The starting design was a nanobody of 121 residues, seated against a mainly helical surface of a phage tail assembly chaperone-like domain-containing protein from Pseudomonas.

Target sequence: MPYVQRTESGRIFGQFANLQPGFAEEWIEEGSPELSPIDPDQLALAERVWRDGELVAVMWLRERHRDQLEIEAPTTLTGEQFKELLVYMQALRDWPQSPDFPASQHRPISPTWLAGQIE

Starting nanobody: QVQLVESGGGLVQPGGSLRLSCAASGIDIIILLAGWYRQAPGKQRELVARSGLFSPPEYADSVKGRFTISRDNDKSTVYLQMNSLKPEDTAVYYCNIVSMSRLTYEISESWGQGTQVTVSS

This is the structural model for those sequences.
């Protein structure tokens, strides 16, 4: 049940549940063709931003593991976990070239142990 | 929210140069995407230059070879070097940043207030 904001060309770029005085006062019926689809270029941009954020969030784990190896210290990740991390990071780098890109439901899947390391 | 302050705009003759700066205020952020947009009177806002972390910069065809986007991560600042300026480049230029908190990993988008660039013919 959105109130919408249009560009000068008439394309919808903002949707709101409530009337926004001065910029989103036009109501459009839910299910209208004008409310779908989302701009494909904006979907692709959002997926690249997500991918970049994921890479940054896990990059320090790779650097820590390599530092630990360089100084011959015990590593926090196992060798198998490190391999899984590198595979995940490569899948992230390749995400924009995937035939499933930019469908977010098909994003590379992180290793299950990873969430515990970021928190 | 990250606050953005643009500077570096002004009046310049055709063929001149300007360097726009966009300083992001905020502690412990990572700039994931930085962009410069412009809007001339009576026209829609258009993308000028955009830079992600792990991809080459993108430029509007009208500015390729003349404009360069860059960043200084230590200062959380994004720049637009504008060379060989033309009257058609006259517009208000806006900085747009998508950033991630190092503390919470939340992603947010911020826009600057705009800085006027005028190229007099």
């Amino acid at each position: 049940m959105p109130y919408v904001q249009r560009t000068e060309s008439g394309r919808i770029f903002g949707q709101f549940a409530n009337l926004q005085p001065g910029f989103a006062e036009e109501w459009i019926e839910e299910g209208s063709p004008e409310l779908s689809p989302i701009d494909p270029d904006q979907l692709a941009l959002a997926e690249r931003v997500w991918r970049d954020g994921e890479l940054v969030a896990v990059m320090w784990l790779r650097e820590r593991h390599r530092d630990q190896l360089e100084i011959e210290a015990p590593t926090t990740l196992t060798g198998e976990q490190f391999k899984e991390l590198l595979v995940y990071m490569q899948a992230l780098r390749d995400w924009p070239q995937s035939p499933d890109f930019p469908a977010s439901q098909h994003r590379p899947i992180s290793p299950t142990w990873l969430a515990g390391q970021i928190e | 929210q990250v606050q953005l302050v643009e500077s570096g705009g002004g009046l310049v003759q055709p063929g001149g140069s300007l360097r726009l700066s966009c300083a992001a205020s905020g502690i412990d952020i990572i700039i994931l995407l930085a962009g410069w947009y412009r809007q001339a009177p009576g026209k829609q806002r258009e993308l000028v230059a955009r830079s992600g972390l792990f991809s080459p910069p993108e430029y509007a065809d009208s500015v390729k070879g003349r404009f360069t986007i860059s960043r200084d991560n230590d200062k959380s600042t994004v720049y637009l070097q504008m060379n060989s300026l033309k009257p058609e480049d006259t517009a208000v230029y806006y900085c747009n940043i998508v950033s991630m908190s190092r503390l919470t990993y939340e992603i947010s988008e911020s826009w600057g207030q705009g800085t006027q660039v005028t190229v007099s013919s």

All structures and binding effects were computed, not measured. Residues are numbered sequentially along each chain, without an antibody numbering scheme.

In the binder's CDR1, Ile30 lay against target Val56, Leu32 against Val49, Asp52 and Gly53, and Leu33 against Leu45 and Val49. In CDR2, Arg50 met target Leu45, Leu53 met Asp52, and Phe54 covered Asp52, Leu55, Val56 and Met59. CDR3 placed Met100 on target Gly53 and Val56, and Tyr105 on Ala57 and the loop residue Ile118. Framework Gln44 touched target Glu8.

## Step 1: L32V

L32V, applied to CDR1, yielded a looser predicted binder. Leu32 had rested on target Val49, Asp52 and Gly53, whereas the valine variant could not be placed reliably. Glycine leaves a shallow hollow on a helix, and valine may have been too short to reach into it. The starting design remained the current lead.

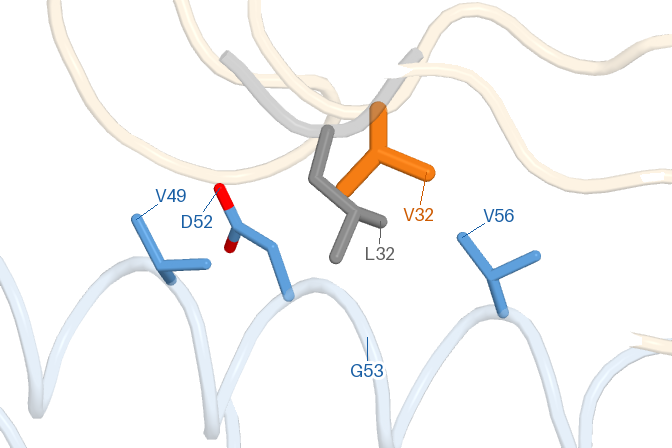
L32V, with the old side chain in gray, the new one in orange, and target Val49, Asp52, Gly53 and Val56 in blue. In every panel, a dashed line is a polar contact in that particular model; a bond that most other predictions lack is treated as absent in the text.

## Step 2: I30V and L32P

The CDR1 double mutant I30V/L32P was classed as strongly reducing predicted affinity. Ile30 had touched target Val56 and Leu32 the patch around Gly53, but no dependable pose emerged for their replacements. Proline restricts the backbone and could have distorted the loop, although the two effects were not separated.

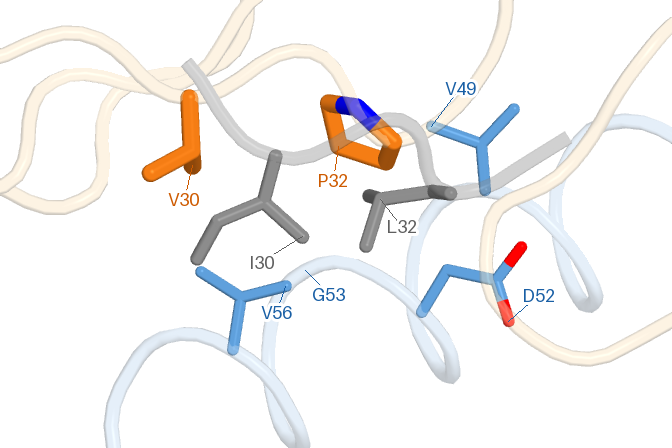
L32P and I30V beside target Val49, Asp52, Gly53 and Val56.

## Step 3: L32S

With L32S, the binder's modelled hold on the target loosened. Its position became uncertain, leaving no new contacts to interpret. Small, polar serine probably could not replace the hydrocarbon surface that leucine laid over target Val49, Asp52 and Gly53.

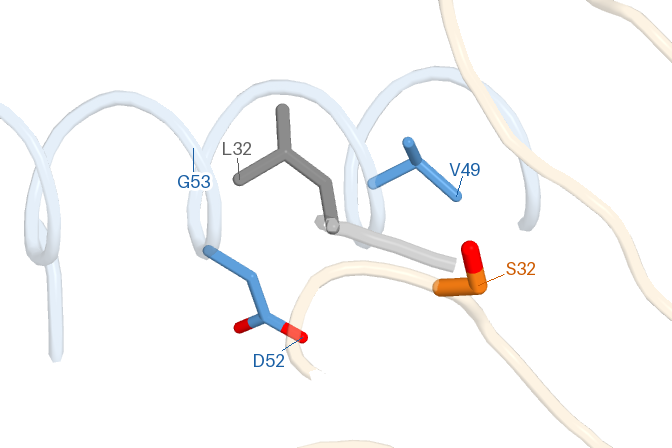
L32S near target Val49, Asp52 and Gly53.

## Step 4: V98F

The interface with V98F, in CDR3, was predicted to be better than that of the current lead. Valine had only grazed target Val49, while phenylalanine packed against both Leu45 and Val49, and binder Ile107 also came onto Val49.

Three contacts lapsed: binder Ile30 with target Val56, Leu32 with Val49, and Leu53 with Asp52. Covering two hydrophobic residues a helical turn apart apparently outweighed these losses. V98F was carried forward.

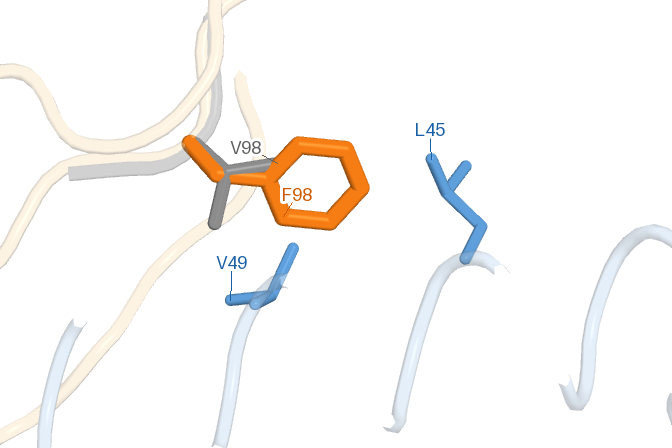
V98F with target Leu45 and Val49, the old binder laid onto the new pose.

## Step 5: L32K

L32K yielded a much looser predicted binder. In the current lead, Leu32 still lay on target Asp52 and Gly53; with lysine, no trustworthy pose was found. A nearby aspartate does not guarantee a salt bridge, and stripping water from a charged group in a close-packed site may have cost more than it returned.

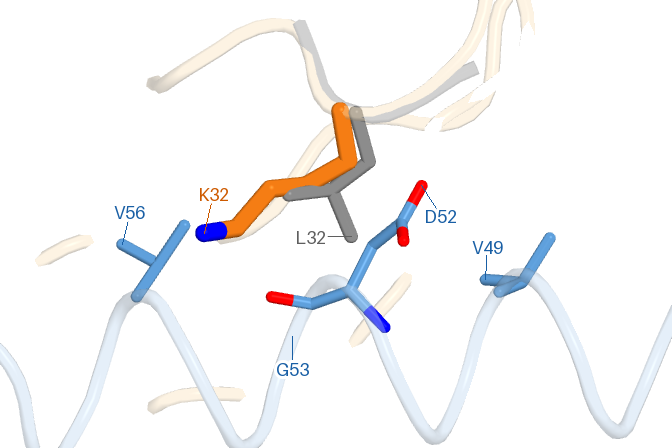
L32K laid onto the earlier design's pose, with target Val49, Asp52, Gly53 and Val56.

## Step 6: L32H

The L32H mutant was predicted to be strongly affinity-reducing. Leucine's packing on target Asp52 and Gly53 gave way to an ill-defined complex. Histidine's flat, polar ring was presumably a poor substitute for a branched aliphatic side chain against this part of the helix.

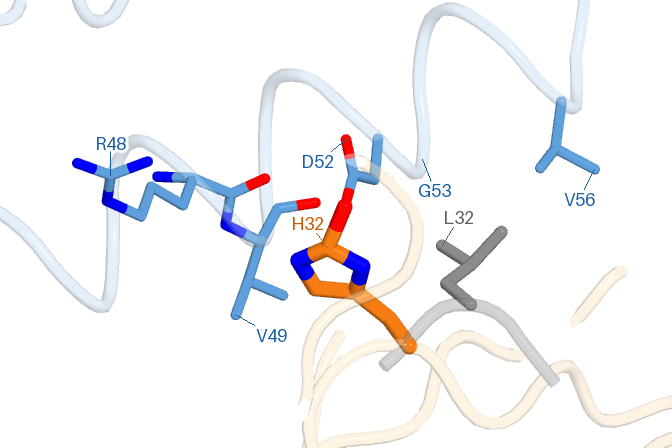
L32H alongside target Arg48, Val49, Asp52, Gly53 and Val56.

## Step 7: L32Y

With L32Y, the predicted hold on the target weakened. Tyrosine kept leucine's contacts with target Asp52 and Gly53 and added Val56, but the binder shifted. Its Ile107 gained target Gly53, while Met100 lost that residue and both Leu33 and Phe98 lost target Leu45. The larger ring seemed to fit only at the expense of packing elsewhere, and the edit was dropped.

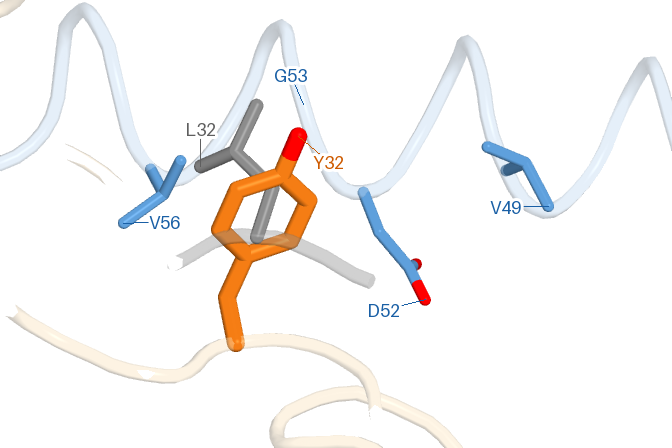
L32Y with target Val49, Asp52, Gly53 and Val56.

## Step 8: L33I and P57T

The computed interface for L33I with P57T was far better than that of the current lead. In CDR1, Ile33 retained leucine's contacts with target Leu45 and Val49 and added Arg48. In CDR2, neither proline nor threonine at position 57 touched the target consistently, but nearby Ser55 gained a hydrogen bond to target Arg51.

Isoleucine's different branching may have fitted the helix better, and removing proline may have let CDR2 adjust. Neither edit was tried alone, and both were carried forward.

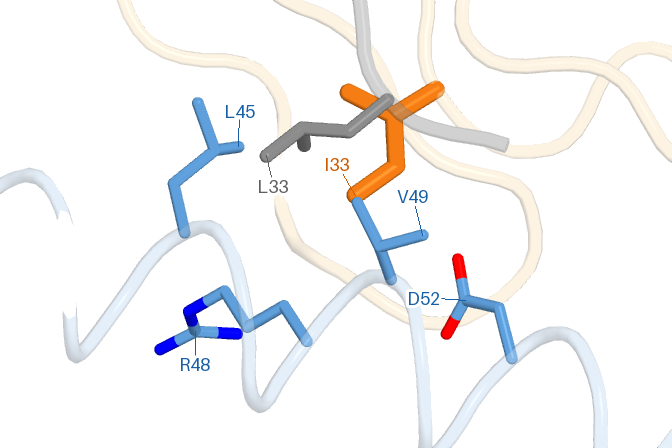
L33I against target Leu45, Arg48, Val49 and Asp52.

## Step 9: G52K

G52K, applied to CDR2, yielded a far looser binder in the prediction. The binder's Gly52 had only brushed the target's Asp52, and the lysine variant had no reliable placement. Glycine may have been needed for its small size or backbone freedom, so a faint contact did not imply room to spare.

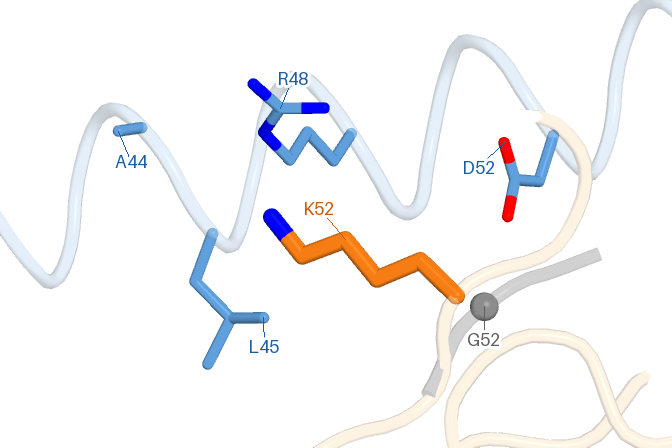
G52K laid onto the earlier design's pose, near target Ala44, Leu45, Arg48 and Asp52.

## Step 10: L32R

The L32R mutant was classed as sharply lowering predicted affinity. Arginine gave up leucine's contacts with target Asp52 and Gly53 and formed no lasting ones of its own. The binder moved, bringing Ile31 onto target Val56, Phe98 onto Ala46 and Met100 onto Trp50. Meanwhile Ile33 left target Arg48, and Met100 left Gly53 and Val56. As with lysine, a long cation appeared unsuited to this packing site.

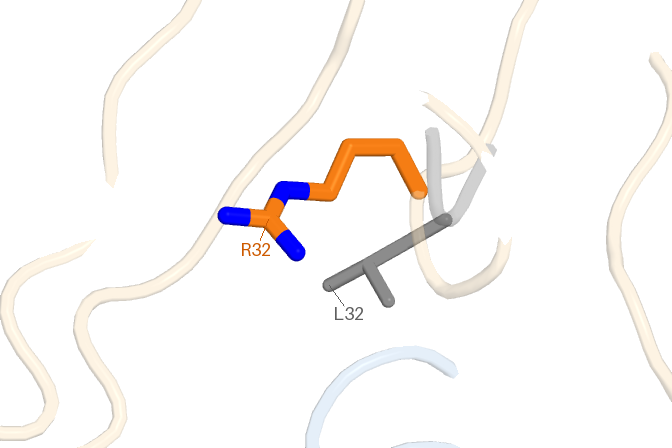
L32R, with the old binder laid onto the new pose and no target residue close enough to draw.

## Step 11: F98L

With F98L, the binder's computed hold loosened greatly. Phe98 had spanned target Leu45 and Val49, and leucine left the pose in doubt. Since valine had also been inferior here, hydrophobicity alone seemed insufficient; the reach and broad face of the ring probably mattered.

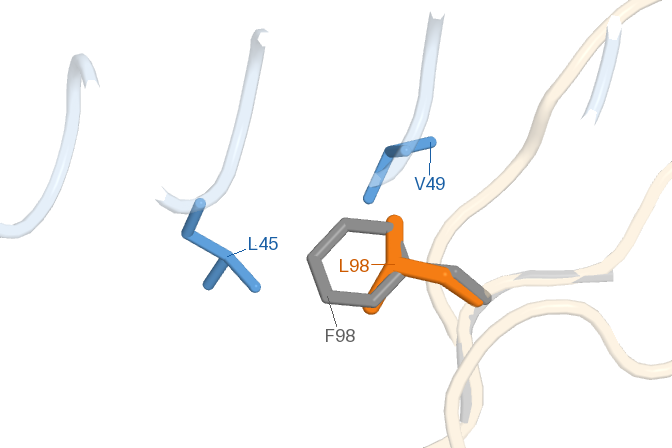
F98L laid onto the earlier design's pose, with target Leu45 and Val49.

## Step 12: S55D

The interface with S55D, in CDR2, was predicted to improve on the current lead. In that lead, Ser55 made hydrogen bonds to target Arg48 and Arg51. Aspartate formed salt bridges with both and also packed against Arg48. It lay close to the like charge of target Asp52, but attraction to two arginines evidently outweighed the repulsion. S55D was carried forward.

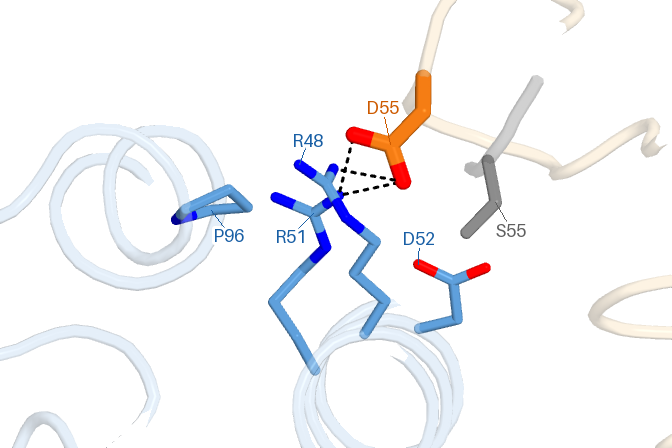
S55D among target Arg48, Arg51, Asp52 and Pro96.

## Step 13: F54Y

F54Y, in CDR2, yielded a binder predicted to be about equivalent to the current lead. Phenylalanine had covered target Asp52, Leu55, Val56 and Met59. Tyrosine kept the first two, lost the others and gained a backbone hydrogen bond with target Arg51. The polar gain may have offset the lost packing, and Phe54 was retained.

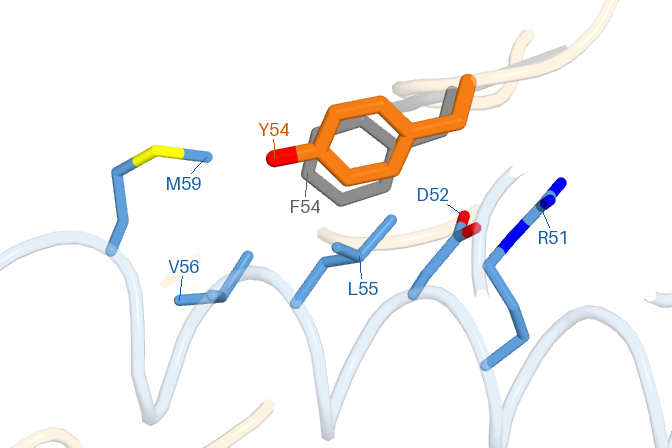
F54Y with target Arg51, Asp52, Leu55, Val56 and Met59.

## Step 14: Y105R

The CDR3 mutant Y105R was predicted to be roughly affinity-neutral. Tyr105 rested on target Ala57 in the current lead, whereas arginine made a hydrogen bond to the backbone of target Ile118. One modest contact seemed to replace another, and the edit was not kept.

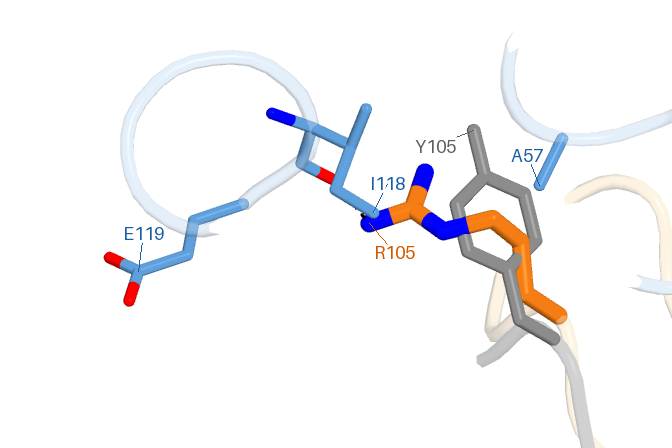
Y105R near target Ala57, Ile118 and Glu119.

## Step 15: L53A

With L53A, in CDR2, the modelled hold was essentially unchanged. Leu53 had only skimmed target Asp52 and Val56, and alanine kept a faint contact with Asp52. The larger side chain apparently contributed little, and the current lead stayed as it was.

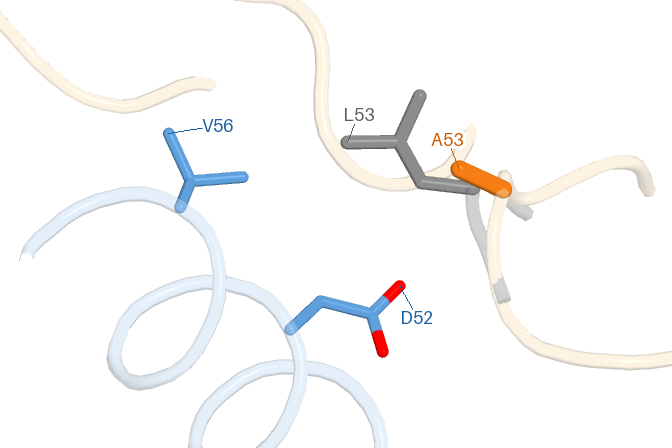
L53A beside target Asp52 and Val56.

## Step 16: L32K and F54P

The predicted interface for L32K with F54P was far worse than that of the current lead. Leu32 had covered target Asp52 and Gly53, and Phe54 had covered Asp52, Leu55, Val56 and Met59; the variant could not be placed with confidence. L32K alone had been very damaging in an earlier lead, so any added cost of exchanging the aromatic ring for proline remained unknown.

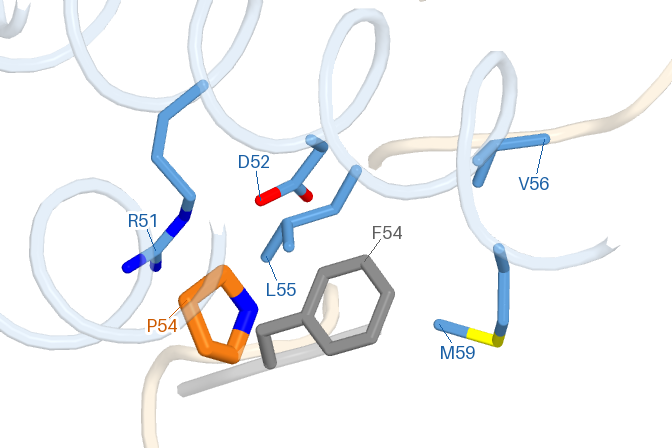
F54P laid onto the earlier design's pose, with target Arg51, Asp52, Leu55, Val56 and Met59.

## The resulting design

The best design was the lead from step 12, carrying L33I, S55D, P57T and V98F. Its predicted binding was far better than that of the starting design, and its interface was modelled with confidence.

Final nanobody: QVQLVESGGGLVQPGGSLRLSCAASGIDIIILIAGWYRQAPGKQRELVARSGLFDPTEYADSVKGRFTISRDNDKSTVYLQMNSLKPEDTAVYYCNIFSMSRLTYEISESWGQGTQVTVSS

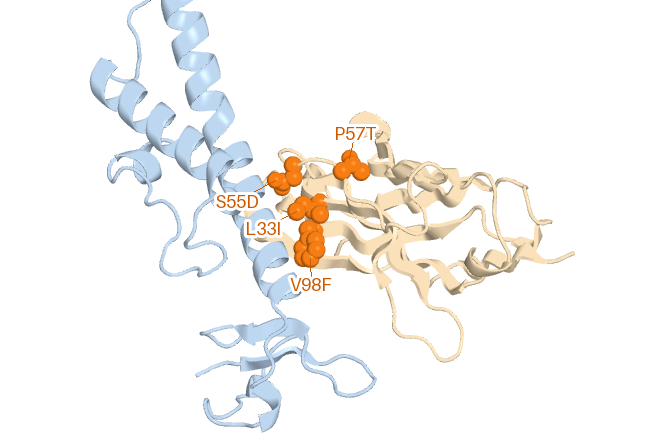
The whole final complex, with the target in pale blue, the binder in pale orange, and side chains that differ from the start as orange spheres.

## What the target wants from a binder

The predictions favored hydrophobic cover along the target helix, with an acidic side chain beside it. Target Leu45 and Val49 were best served by an aromatic ring at binder position 98, supported by Ile33, with Arg50 on Leu45 and Ile107 on Val49. The evidence for Ile33 came only together with Thr57. Farther along, binder Leu32, Phe54 and Met100 covered the surface from target Asp52 to Met59. Aspartate was preferred to serine at binder position 55, facing target Arg48 and Arg51.

Binder position 32 favored leucine over every replacement tried, whether smaller, aromatic or positively charged. The predictions also argued against shrinking Phe98 and against lysine in place of binder Gly52; neither position 32 nor 52 gained from a cation, despite the nearby target Asp52. There was more latitude at binder positions 53, 54 and 105, where alanine, tyrosine and arginine, respectively, left predicted binding about the same.